User: The target is an anti-sigma factor antagonist from Planotetraspora: MELLNVTVEPAHQQVTVRVRGEIDIATADHLQHILDAALQEAQVSRLEVDMSGVRFMDCSGLRALLHAKERLEKDGGTITLVNLTPQVDRVLSILGFDHSLSHNLLDSKA

The starting nanobody, numbered sequentially: EVQLVESGGGVVQPGGSLRLSCVASRITSRLFAVAWYRQTPGNQRDWLATIFLRGRSYYADSVKGRFTVSRDNAKNTVYLQMNSLRPEDTALYYCRDLTYDYWGQGTLVTVSS

In silico complex, binder last:
Amino acid sequence: MELLNVTVEPAHQQVTVRVRGEIDIATADHLQHILDAALQEAQVSRLEVDMSGVRFMDCSGLRALLHAKERLEKDGGTITLVNLTPQVDRVLSILGFDHSLSHNLLDSKA
Amino acid sequence: EVQLVESGGGVVQPGGSLRLSCVASRITSRLFAVAWYRQTPGNQRDWLATIFLRGRSYYADSVKGRFTVSRDNAKNTVYLQMNSLRPEDTALYYCRDLTYDYWGQGTLVTVSS
């Protein structure tokens, strides 16, 4: 089982979650649960996810982050990913997401 | 600076129950989030449950329904109630503060038939 290390730092109207390790099918549910609970406990409008320690993320990891985004947006909140590693940045770019997990309009399909 | 001390481990038969305690001292404020982990020899520490300051909690699938985490903020103490224990629950159990990343020294739980 892949080790995922997560810390949670509450701050003024924001919570910062720092993630280290790999976010894949084995770890994504754990991350999703921590994000959900942190948002509910802090009752904040901003979630910052520090990705500097994330060596690998797949679609399971992205779904966990999108779940948190959806919950935040119901209350007008925002998520921001910071300090992306090259692999994570590439995954987001290939799938068309920016660092707020919004779809980029780079596909020109609108 | 922050000290976390686990207690309550011991030997129990399968199907039995134990309650672990994690007491935090030398802190300037109450801990926002505390998690329980366990470790078997030769393996990484496995996450079990997390409880937040206001009481919201989450559980790993492997222990959901059998383990309950709770806290007493006046005592800076977090508890792990373990029911329906199985031999595979035998491990060294740790509590961990998720904000400052402090760990306790662990308390041993042995479930043997």

Advisor: All structures and binding outcomes here are a prediction model's plausible guesses, not measurements.

User: Give a verdict on proline in place of binder Tyr58, which touches target His33 and Ala37, plus phenylalanine in place of Leu98, whose backbone hydrogen-bonds to target Val8's: tighter, looser or the same?

Advisor: Looser, by prediction. No reliable binding arrangement emerges, so contacts cannot explain why.

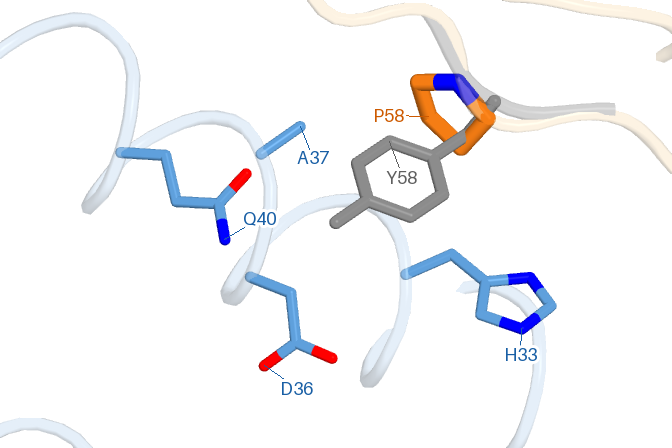
Proline in place of Tyr58, overlaid on the earlier pose near target His33 and Ala37, with the old side chain gray, the new orange and target residues blue. Throughout, dashed lines are the polar contacts of just the one model drawn; only those that persist from model to model count as bonds in the text.

User: Arg56 touches target Ala37 and Glu41, hydrogen-bonding to Gln40 and, through its backbone, Glu41. Does threonine in its place bind better or worse?

Advisor: Better; predicted binding improves, making this the current lead. Threonine keeps those contacts and adds a side-chain hydrogen bond to target Glu41, the likely benefit.

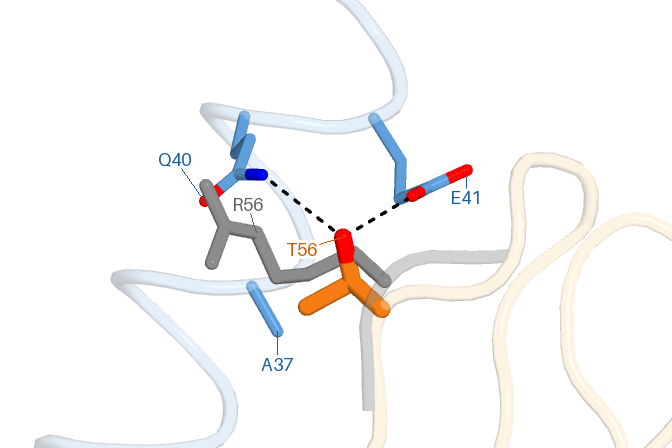
Threonine in place of Arg56, beside target Ala37, Gln40 and Glu41.

User: Phe32 rests against target Val8, Pro10 and Glu41. With tyrosine there and glutamate in place of Leu98, target Val8's backbone partner, is the complex more or less stable?

Advisor: Less stable in the model, with no dependable structure to show which mutation matters.

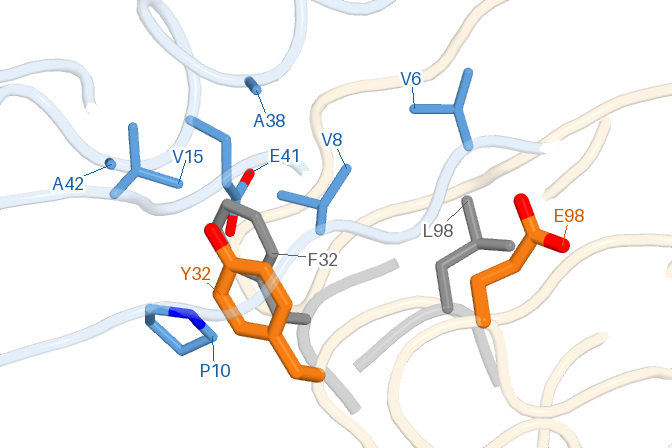
Tyrosine and glutamate in place of Phe32 and Leu98, near target Val8 and Glu41.

User: Phe52 covers target Ala37, Ala38 and Glu41. Is a mutant with isoleucine there and methionine in place of Leu98 stronger or weaker?

Advisor: Much weaker, as predicted. Losing the ring against the helix may hurt, but the binder's placement is uncertain.

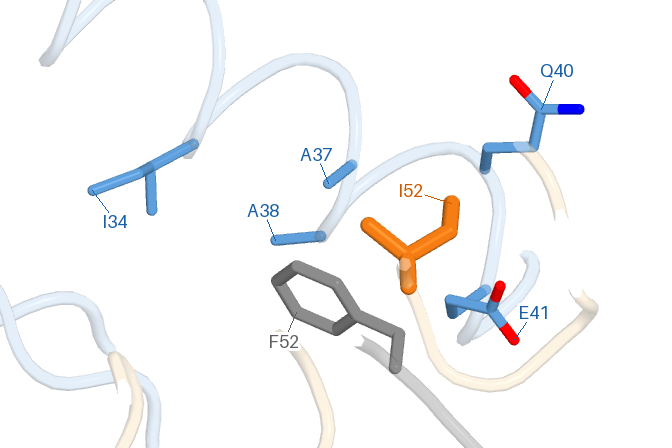
Isoleucine in place of Phe52, near target Ala37, Ala38 and Glu41.

User: Tyr58 now touches target His30, His33, Ile34 and Ala37; Thr99 touches target Glu9 and bonds to Val8's backbone. Are phenylalanine and alanine in their respective places an improvement?

Advisor: Yes, a large predicted improvement, and both carry forward. Phe58 keeps its neighbours except target Ala37, Ala99 only grazes the target, and binder Gly55 gains a backbone bond to target Glu41. Shedding hydroxyls may make burial cheaper, though neither mutation is isolated.

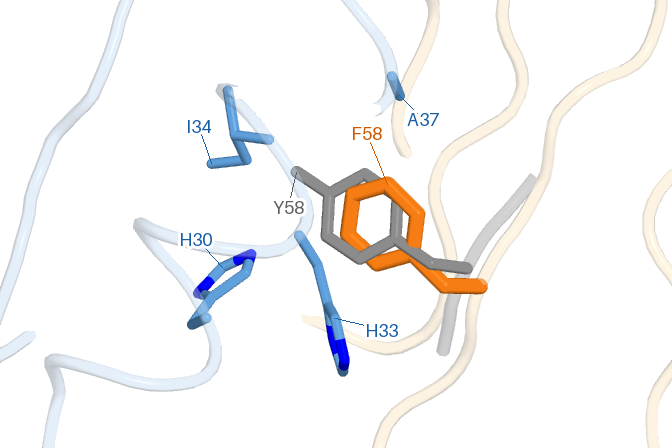
Phenylalanine in place of Tyr58, beside target His30, His33 and Ile34.

User: Phe32 touches target Val8, Pro10, Glu41 and Ala42. Your verdict on tyrosine in its place, alone?

Advisor: Much looser, by prediction. The ring loses target Ala42, and hydrogen bonds from binder Arg54, Gly55 and Thr56 disappear, despite some new packing. The hydroxyl probably suits this largely nonpolar patch poorly.

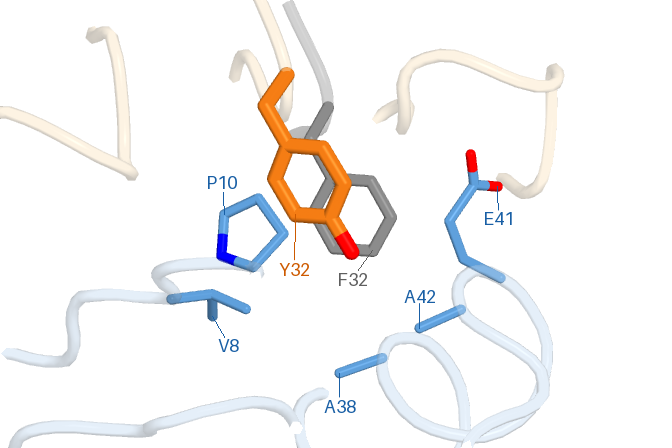
Tyrosine in place of Phe32, near target Val8, Pro10 and Ala42.

User: Does that tyrosine, with glutamate in place of Leu98 opposite target Val8, bind better or worse than the current lead?

Advisor: Worse; predicted binding drops sharply, leaving no trustworthy contacts to interpret.

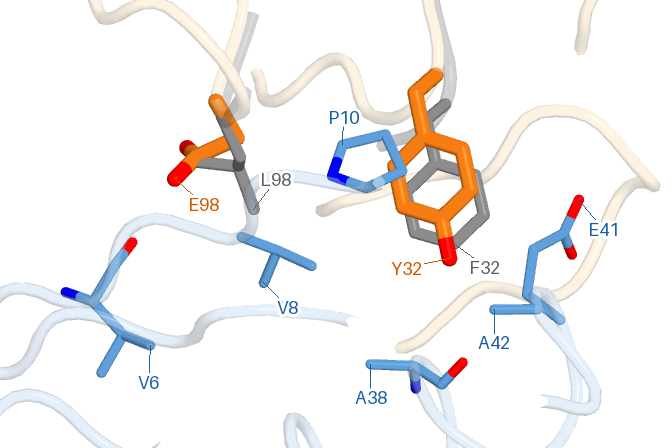
Tyrosine and glutamate in place of Phe32 and Leu98, near target Val6, Val8 and Pro10.

User: With only glutamate in place of Leu98, is the complex more or less stable?

Advisor: Far less stable in the model. The geometry is unresolved, but a negative charge may be unwelcome beside the target's nonpolar Val6 and Val8.

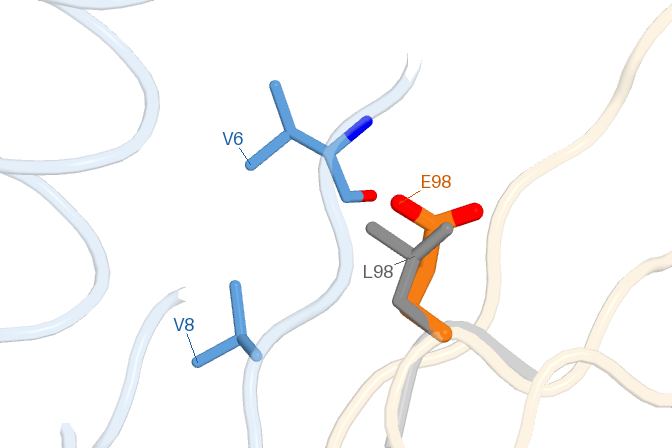
Glutamate in place of Leu98, beside target Val6 and Val8.

User: Arg54 touches and hydrogen-bonds to target Glu41 and Gln43. Is lysine there, with isoleucine in place of Leu98, stronger or weaker?

Advisor: Weaker, as modelled. Lysine holds target Glu41 but loses Gln43, Ile98 keeps the backbone bond, and Phe32 loses target Ala42. Those losses may contribute.

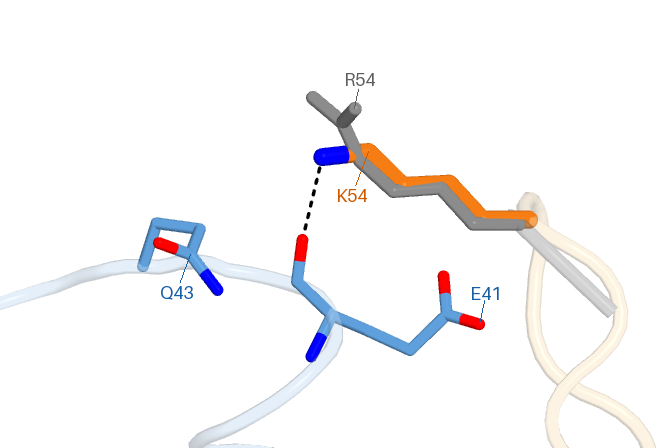
Lysine in place of Arg54, near target Glu41 and Gln43.

User: Is the same lysine with alanine in place of Leu98 an improvement?

Advisor: No, a large predicted regression. Both positions make the same contacts as in the isoleucine mutant, so the steeper fall suggests that side-chain bulk at 98 matters too.

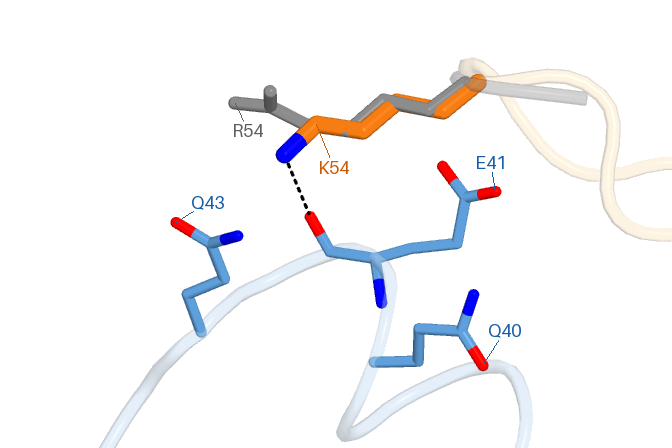
Lysine in place of Arg54, near target Gln40, Glu41 and Gln43.

User: Your verdict on serine in place of Arg54, plus tyrosine in place of Phe58, which lies against target His30, His33 and Ile34?

Advisor: Much looser, by prediction, with no convincing placement. Either shortening residue 54 or restoring the ring's hydroxyl could be responsible.

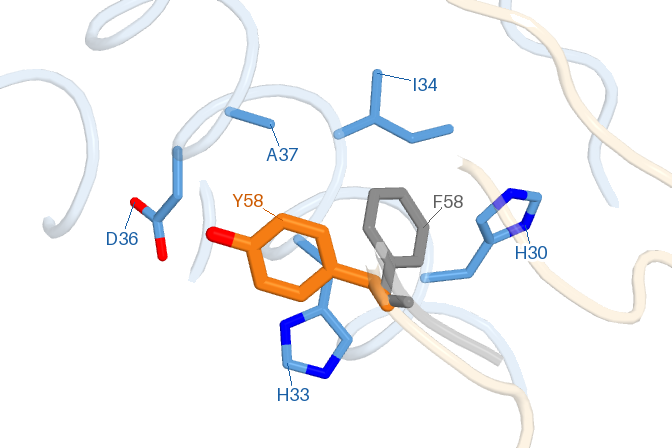
Tyrosine in place of Phe58, near target His30, His33 and Ile34.

User: Does serine in place of Phe58, with threonine in place of Leu98, bind better or worse?

Advisor: Worse; expected binding falls steeply. Serine only brushes target His33 and Ala37, while threonine's backbone bonds to target Thr7 instead of Val8. Binder Gly55 and Thr56 also lose hydrogen bonds. The grip probably suffers on both helix and strand.

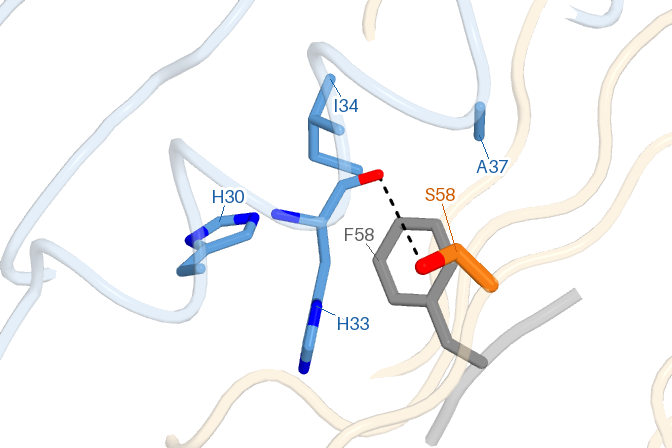
Serine in place of Phe58, near target His33 and Ala37.

User: With just glycine in place of Phe58, is the complex more or less stable?

Advisor: Far less stable, as computed. No clear binding mode emerges; glycine may remove helix packing and make the backbone too flexible.

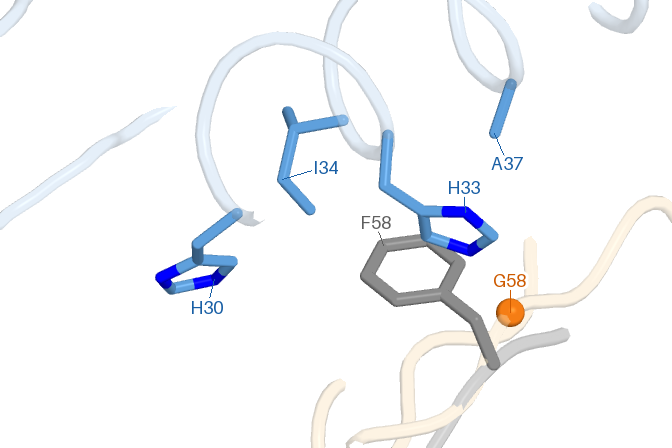
Glycine in place of Phe58, near target His30, His33 and Ile34.

User: At those same helix and strand contacts, is alanine in place of Phe58 with glutamine in place of Leu98 stronger or weaker?

Advisor: Stronger by prediction, and it becomes the current lead. Alanine touches target His33. Glutamine keeps the backbone bond to target Val8 and adds a side-chain bond to Val6's backbone. Binder Gln44 now meets target Leu3, and binder Arg45 pairs backbones with target Met1. These gains seemingly outweigh lost contacts with target Ala42 and Gln43 and the loss of binder Gly55's bond. Glutamine's neutral amide can donate a hydrogen bond where glutamate cannot, but neither mutation earns sole credit.

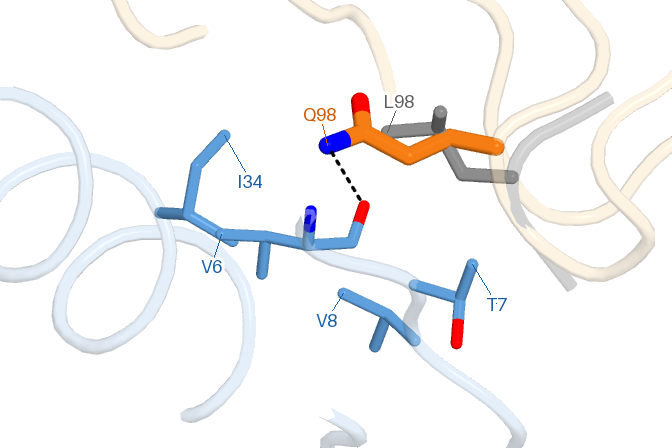
Glutamine in place of Leu98, beside target Val6, Thr7 and Val8.

User: Phe52 now touches target Val8, Ala37, Ala38 and Glu41, while Ser57 grazes target Ala37. Are isoleucine and glycine in their respective places an improvement?

Advisor: No, a large predicted regression. Both keep their neighbours, but the binder shifts: its Trp47 and Leu53 gain contacts while Phe32 loses target Val8 and Glu41. The ring at 52 may help seat the binder, though glycine could also contribute.

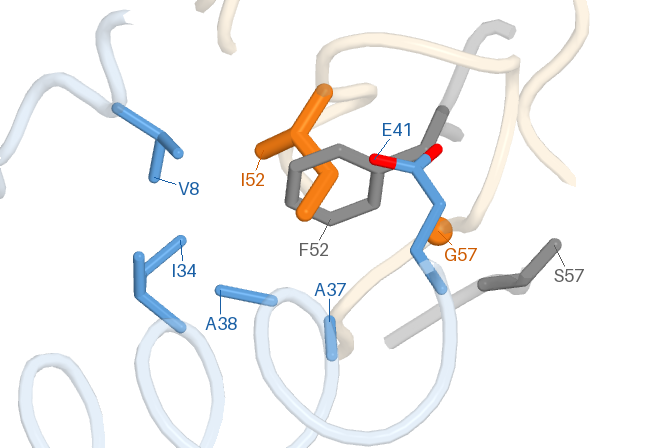
Isoleucine and glycine in place of Phe52 and Ser57, near target Val8, Ala37 and Ala38.

User: Your verdict on leucine in place of Phe52, plus phenylalanine in place of Arg54, which touches and backbone-bonds to target Glu41?

Advisor: Much looser in the model. Phe54 keeps those contacts, but Leu52 misses target Val8. Binder Tyr37 gains target Glu2, while Phe32 loses target Glu41 and Arg45 loses its backbone bond. Again, the missing ring at 52 is a plausible but unisolated cause.

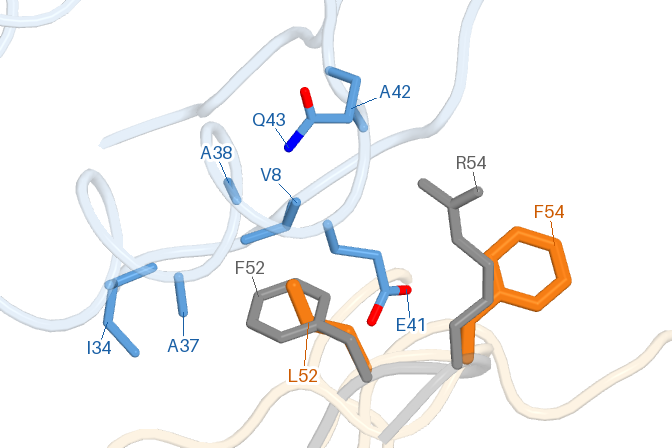
Leucine and phenylalanine in place of Phe52 and Arg54, near target Val8, Ala38 and Glu41.

User: Which design comes out best, and what does this target want?

Advisor: The lead carrying Thr56, Ala58, Gln98 and Ala99, predicted to bind far better than the start and modelled with a confident interface: EVQLVESGGGVVQPGGSLRLSCVASRITSRLFAVAWYRQTPGNQRDWLATIFLRGTSAYADSVKGRFTVSRDNAKNTVYLQMNSLRPEDTALYYCRDQAYDYWGQGTLVTVSS

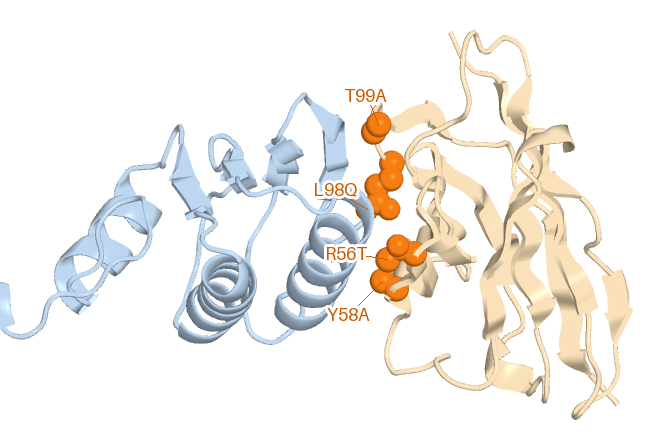
The final complex, with the target pale blue, the binder pale orange and mutated side chains as orange spheres.

The predictions favor gripping both the target's strand around Val6 to Val8 and its helix from His30 to Glu41. Along the strand, they favor backbone pairing at binder position 98, seemingly helped by a long, neutral hydrogen-bond donor, with binder Arg96 and Asp101 bonding to target Asn5.

Between strand and helix, they favor phenylalanine at binder position 32 and probably 52. Threonine at 56 and the backbone at 53 and 54 hold target Glu41, while framework Trp47 covers the helix and Gln44 and Arg45 meet the target's N-terminus. Position 58 appears to suit a nonpolar side chain: phenylalanine, or alanine alongside Gln98.

The clearest things to avoid are tyrosine at 32, glutamate at 98 and glycine at 58, each predicted to be very costly alone. Aliphatic replacements for Phe52 also fare badly, though always alongside another mutation.